Designing a minibinder against 5'-methylthioadenosine nucleosidase

The surface this binder covers on 5'-methylthioadenosine nucleosidase from Pseudomonadota is mostly loops, bordered by short stretches of helix and strand. The 69-residue binder lays its third helix across it, with two strands alongside. All structures and outcomes here are computed, not measured, with each effect on binding inferred from how well a predicted complex fits together.

Target sequence: MTKFRQADTLIVVALEAELSNDLLPDWRIVYSGVGKVNATMTLCDAIIKFKPRTVVNYGTAGSLREELAGLYEITQLFQRDMDARALDFQLGQTPFEQGIALDLGRAGLSCGTGDQFVTNPPNLKTDLVDMEAYALAKVCKHKKLDFYCYKFVSDNADGKAKIDWNERMAEGAKLFCNQLLSSTH

Starting binder: ESQEALAQEVKERLPEALRDEYERVRKEGTRIQKRLLRHALMRFPEFFGLEDLSFAYDPKENEIRISRN

Here is the predicted structure of the unmutated complex.
């Protein structure tokens, strides 16, 4: 049974380097750029243009867990840089909204989305960190679209011969394409 | 080519605002900090001018290793 149908699925990726359009030439892919604002604007425009039933986000992510490498589905999404604690809201809580997480209701990992460039573990603890996924999930929840999110965590490349950044991006993209296409059978 | 020479070359390519953080994490960072730094450098290679380099993380030595493509 197919989960993703080409005709009603919109793929959102921040950067073309993460997933070349050439790998999925018959699929609808939009490139949002980096960060929550770019992700929101691009997705809202694309929804009007393409009227999808399903949105699939792909990209790379940083990991807060040493053992993670490979492709993971994200099903719990947090806004790690929403911090109104001085006004007695929780870290990650948008003021005047309930809760801090968007839960997609499937088994998977958590991701903290924020616009800060991350080189230290954030105070809001999640499995992965990125810069787009929470925004995309929130748009889809508001518009009642099915949302899926897959993030690639590069392995350490320890003990391997030289692997350039193109090969690492291609590795993640290949894993995503396999996941996407096997779900369409 | 020595890792210190390659690490210095990376530093010189980075925006000045990131150089001290890059050096501190590269030399003294925890395992997670170094994996996050590696991810960040690989996410924006064209912006940093790093397309000709590769970054690996050695968990046994807790080191970022740099090589030329």
């Amino acid at each position: 049974m197919t989960k993703f149908r080409q005709a009603d699925t919109l793929i959102v990726v921040a950067l073309e380097a993460e997933l070349s359009n050439d790998l999925l030439p018959d699929w609808r892919i939009v490139y949002s750029g980096v960060g929550k604002v770019n992700a929101t604007m691009t997705l809202c425009d694309a929804i009007i243009k393409f009227k999808p039933r399903t949105v699939v986000n792909y990209g790379t992510a940083g990991s807060l867990r040493e053992e993670l490498a490979g492709l993971y589905e994200i099903t719990q999404l947090f806004q790690r840089d929403m911090d109104a604690r001085a006004l007695d809201f929780q870290l990650g809580q948008t003021p005047f909204e309930q809760g801090i997480a968007l839960d997609l209701g499937r088994a998977g990992l958590s991701c903290g989305t924020g616009d800060q460039f991350v080189t230290n573990p954030p105070n809001l603890k999640t499995d992965l960190v990125d810069m787009e996924a929470y925004a995309l999930a929130k748009v889809c929840k508001h518009k009642k679209l099915d949302f899926y999110c897959y993030k690639f965590v590069s392995d350490n490349a320890d003990g391997k011969a030289k692997i350039d950044w193109n090969e690492r991006m291609a590795e993640g993209a290949k894993l995503f394409c396999n996941q996407l296409l096997s779900s369409t059978h | 080519e020595s890792q210190e020479a390659l690490a210095q070359e990376v530093k010189e390519r980075l925006p000045e605002a990131l150089r001290d953080e890059y050096e501190r994490v590269r030399k003294e960072g925890t395992r997670i900090q170094k994996r996050l730094l590696r991810h960040a450098l690989m996410r924006f290679p064209e912006f940093f001018g790093l397309e000709d380099l590769s970054f690996a993380y050695d968990p046994k030595e807790n080191e970022i290793r740099i090589s030329r493509n």

Replacements are always in the binder, and the starting design is the current lead until a mutant displaces it.

1. The I32L/F44M mutant versus the current lead: the mutant is predicted to bind more weakly. Both replacements sit in helix 3. I32 packs against target L64, R65, E66 and P121, while leucine keeps only L64 and P121. F44 touches target V34 and F117, while methionine keeps only V34. Lost packing, including a ring-to-ring contact, is a plausible cause, though the two effects cannot be separated.

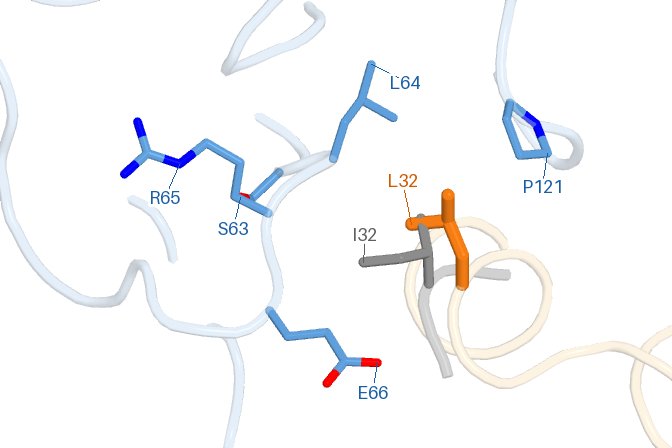
I32L beside target S63, L64, R65, E66 and P121, with the old side chain gray, the new one orange and target residues blue. Only one of the repeated predictions is pictured each time, with dashes for its possible hydrogen bonds; the text counts only contacts that most of the models share.

2. With Y22F and M42F installed, the binder is expected to prove about equivalent. Position 22, in helix 2, makes no steady target contact either way. In helix 3, M42 touches only target R168, whereas phenylalanine fits among T60, S154, W165, R168 and M169. That looks like a good home for a ring, yet the extra packing brings no net gain here, and the pair is not kept.

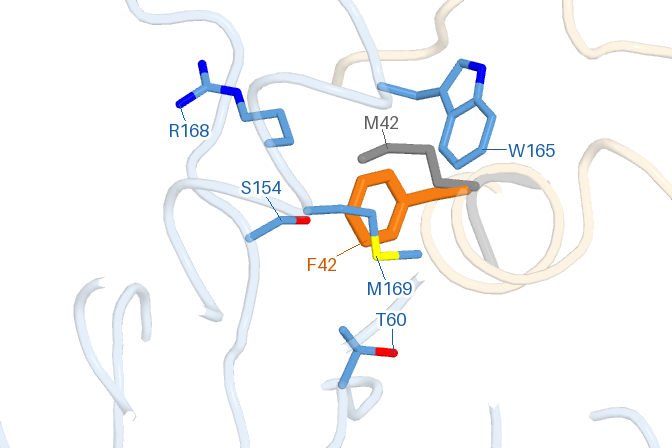
M42F with target T60, S154, W165, R168 and M169.

3. As a variant of the current lead, S54W/P59S is modelled as a roughly equally effective binder. In strand 1, S54 only grazes target I163, D164 and W165, while tryptophan packs against all three plus A157 and R168. In the following loop, P59 rests on target N156 and D158, and serine trades that for a backbone hydrogen bond to D158. There seems to be room for bulk at 54, but neither replacement is carried forward.

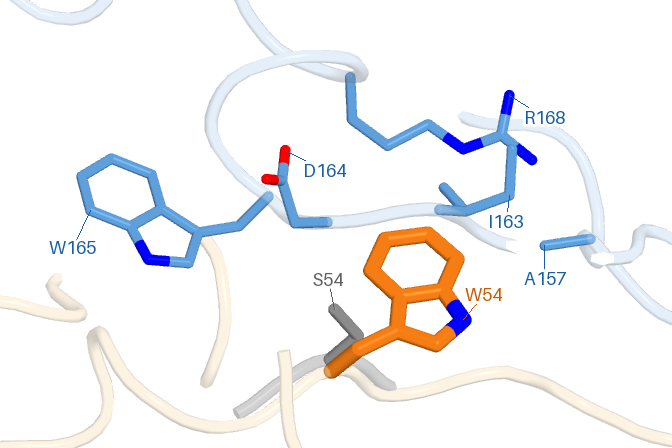
S54W with target A157, I163, D164, W165 and R168.

4. The L18D/A40R/S54L mutant should bind the target less avidly than the current lead, by prediction. No reliable bound pose emerges, so there are no new contacts to read. Originally, binder L18 in helix 2 brushes target F117, A40 in helix 3 packs on it, and S54 lies near target W165. Putting two charges beside an aromatic patch may be costly, but any of the three could be responsible.

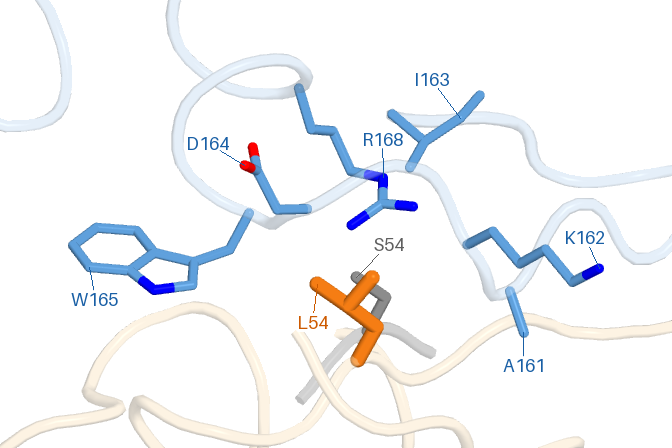
S54L with target A161, K162, I163, D164, W165 and R168.

5. So, E51Q/R68V versus the current lead: they are predicted to bind about the same. Loop residue E51 hardly reaches target W165, R68 in strand 2 hardly reaches target K162, and neither new side chain makes a steady contact. That fits two peripheral positions in this pose, and the lead stands.

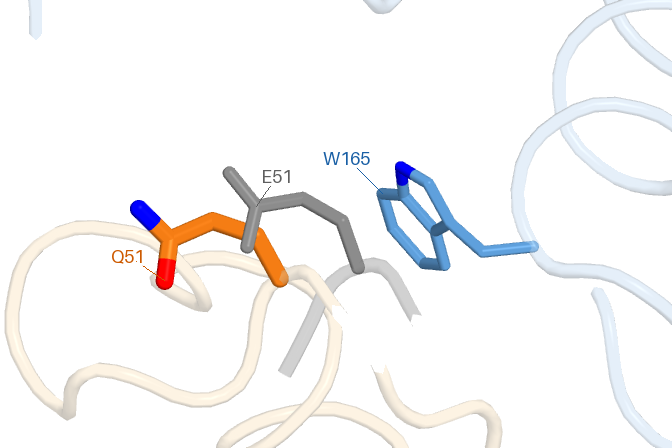
E51Q near target W165.

6. With R43K and F55I installed, the binder is computed to be about as good as the current lead, which stays. R43 in helix 3 forms salt bridges with target E18 and E132. Lysine keeps the E18 bridge and hydrogen-bonds to target T60, so retaining the positive charge may be enough. Position 55, in strand 1, has no steady contact before or after.

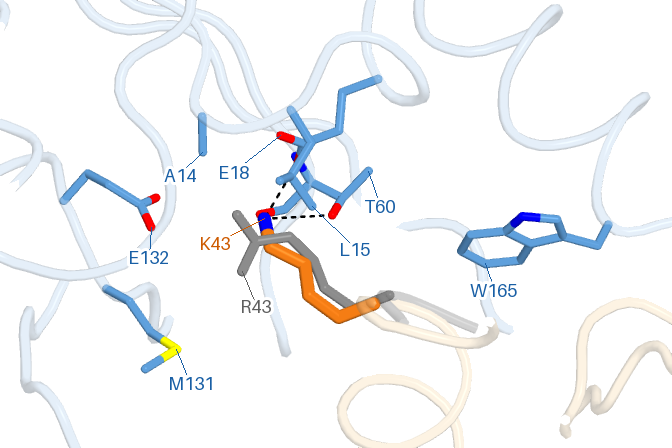
R43K with target A14, L15, E18, T60, M131, E132 and W165.

7. As a variant of the current lead, M42F/P45R is predicted to be a far stronger binder, and it becomes the new lead. F42 again extends from the lone R168 contact to target T60, S154, W165 and M169. At the end of helix 3, R45 keeps proline's packing on target W165 and adds a hydrogen bond to N166. Binder R35 also gains a salt bridge with target D155. Since M42F gave no gain alongside Y22F, P45R or the combination probably matters, but neither is tested alone.

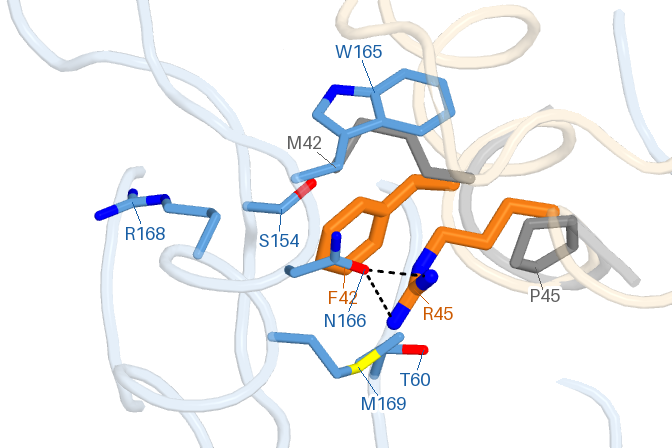
M42F and P45R with target T60, S154, W165, N166, R168 and M169.

8. The Q33F/Y57R mutant is expected to bind less avidly than the current lead. Q33 in helix 3 hydrogen-bonds to target N120, while phenylalanine can only pack against N120 and P121. In strand 1, Y57 skims target G159, and arginine instead bonds to the backbone of A157. Leaving N120 without its glutamine partner may contribute, although the arginine could also be at fault.

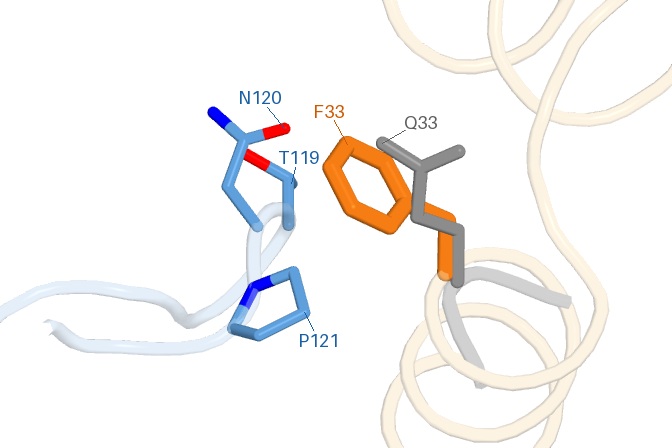
Q33F with target T119, N120 and P121.

9. The R43D/F44K mutant versus the current lead: predicted binding is far weaker, and no dependable pose is found. In the lead, these helix 3 neighbors do different jobs, with R43 bridging target E18 and E132 and F44 packing on V34, F117 and M131. Aspartate would face two like charges, and lysine would bring a charge into a greasy patch. Either mismatch could account for the result.

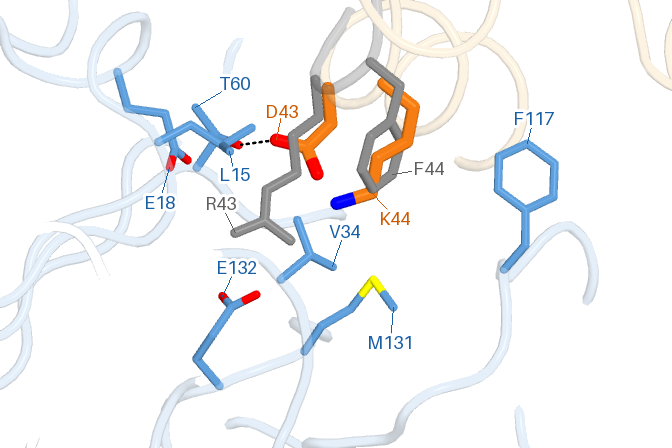
R43D and F44K with target L15, E18, V34, T60, F117, M131 and E132.

10. With R35Y and N69R installed, the binder is modelled as far inferior. From helix 3, R35 hydrogen-bonds to the backbone of target R65, E66 and L68 and forms a salt bridge with D155. Tyrosine keeps some packing but only the E66 bond. At the binder's C-terminus, R69 turns packing on target D164 into a salt bridge, while binder S54 and F55 lose their bonds to target W165. The new bridge apparently cannot offset these losses.

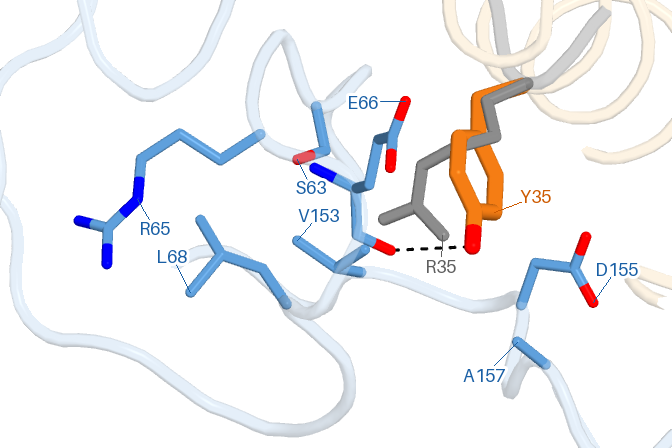
R35Y with target S63, R65, E66, L68, V153, D155 and A157.

11. As a variant of the current lead, L37R/L53F is predicted to be a much weaker binder. Position 37 in helix 3 only brushes target T119, and position 53 in strand 1 only brushes target W165, both before and after. A few contacts slip elsewhere, including binder E21's hydrogen bond to target N120. The contacts do not explain so large a drop, though the leucines might support the binder's own fold.

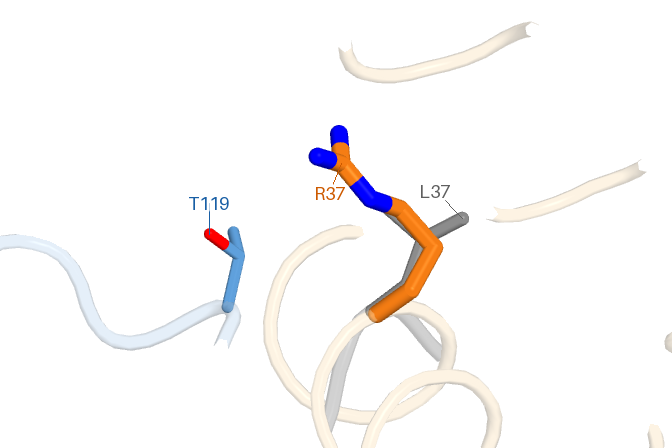
L37R near target T119.

12. The R31K/H39R mutant should, as computed, bind less avidly than the current lead. Both positions are in helix 3, and K31 packs on target E66 just as R31 does. H39 nestles against target T60, A61 and G62, hydrogen-bonding to the backbone of the last two. Arginine swaps those bonds for one to the T60 backbone and stops packing on T60. The compact histidine ring probably suits this turn better, though R31K may share the blame.

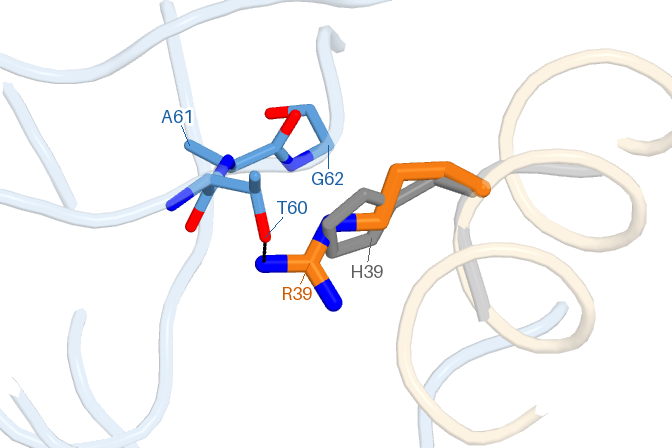
H39R with target T60, A61 and G62.

13. So, R38F/A40R/R68D versus the current lead: the mutant is predicted to bind more weakly. In helix 3, R38 hydrogen-bonds to target S154 and forms a salt bridge with D155, whereas phenylalanine only packs on S154 and W165. R40 still touches target F117, as alanine does, and position 68 stays off the interface. The lost salt bridge and the charge beside F117 are both reasonable suspects.

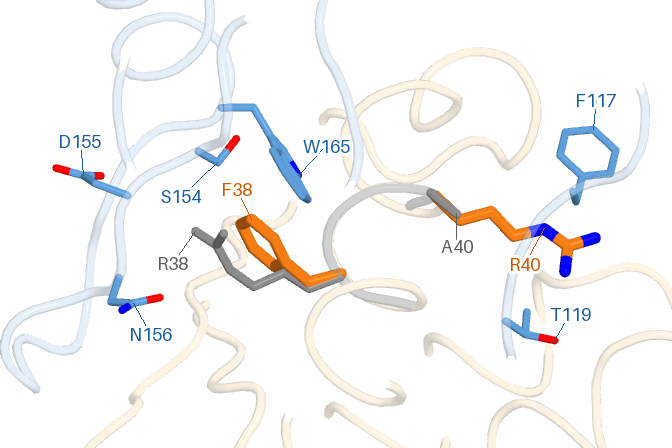
R38F and A40R with target F117, T119, S154, D155, N156 and W165.

14. With R24E, A40L and S67I installed, the binder is expected to prove superior, and all three go into the new lead. Position 24 in helix 2 has no steady target contact, and position 67 in strand 2 just grazes target K162 either way. L40 packs on target F117 as alanine did, but offers more nonpolar surface. Binder F42 also reaches target F152, while R38 loses its bonds to target S154. Better hydrophobic packing is a plausible explanation, but no single replacement can be credited.

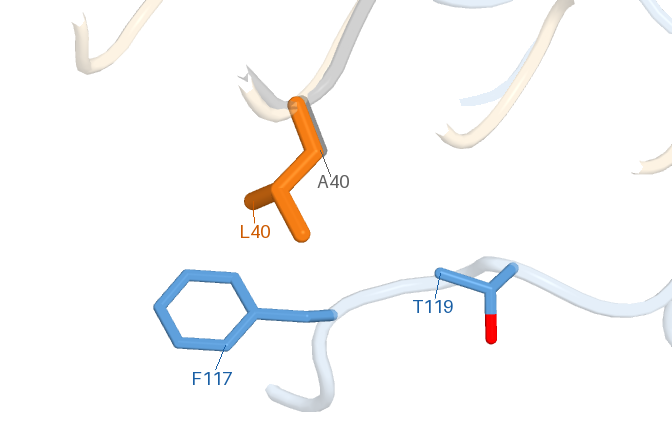
A40L with target F117 and T119.

15. As a variant of the current lead, E51R/I67F is predicted to be a stronger binder, and both replacements are kept. Loop position 51 retains its backbone hydrogen bond to target N166, so the contacts reveal no role for the charge reversal. I67 hardly touches target K162, while the larger phenylalanine packs against K162 and I163. Binder F55 and Y57 also gain backbone bonds to target W165 and G159, suggesting that the strands settle more snugly.

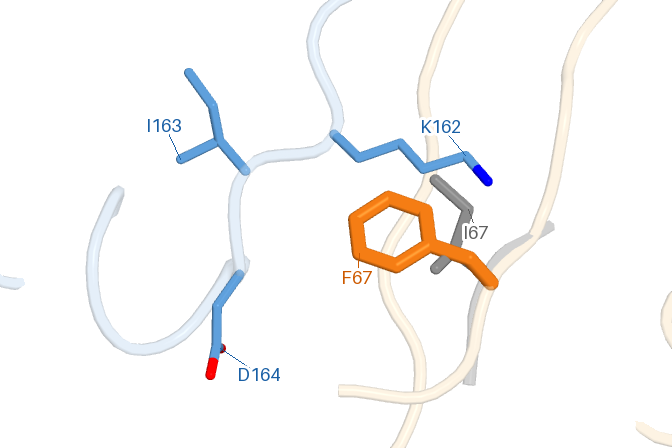
I67F with target K162, I163 and D164.

This last mutant is the best design overall. It carries R24E, A40L, M42F, P45R, E51R and S67F, has a confidently modelled interface, and is predicted to bind far better than the start.

Final binder: ESQEALAQEVKERLPEALRDEYEEVRKEGTRIQKRLLRHLLFRFREFFGLRDLSFAYDPKENEIRIFRN

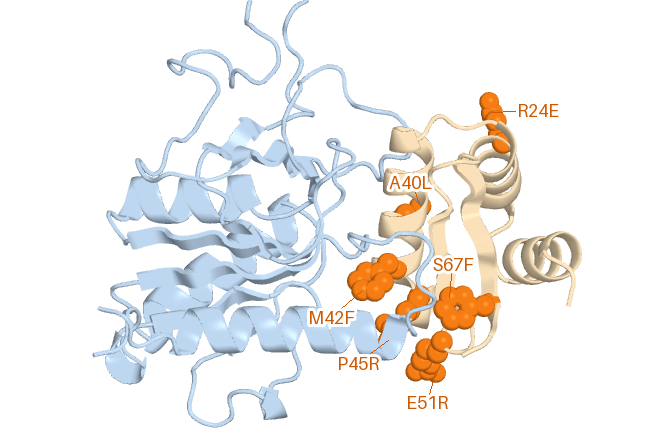
The whole final complex, with the target pale blue, the binder pale orange and side chains that differ from the start as orange spheres.

Since replacements always came in groups, the preferences at individual positions are inferences. The predictions favor an interface carried by helix 3, with arginines at 35 and 38 facing target D155, a positive charge at 43 facing E18 and E132, histidine at 39 against the T60–G62 backbone, and glutamine at 33 for N120. Between these they favor nonpolar packing: I32 and L36 on target L64 and P121, L40 and F44 on F117, and F42 beside W165 and M169, together with R45 reaching N166. Along the edge, they favor strand 1 bonding to the target backbone and an aromatic at 67 against K162 and I163. They disfavor charges near F117, an acid at 43, aromatics in place of the polar anchors at 33, 35 and 38, and changing L37 and L53 together, however little those two touch the target.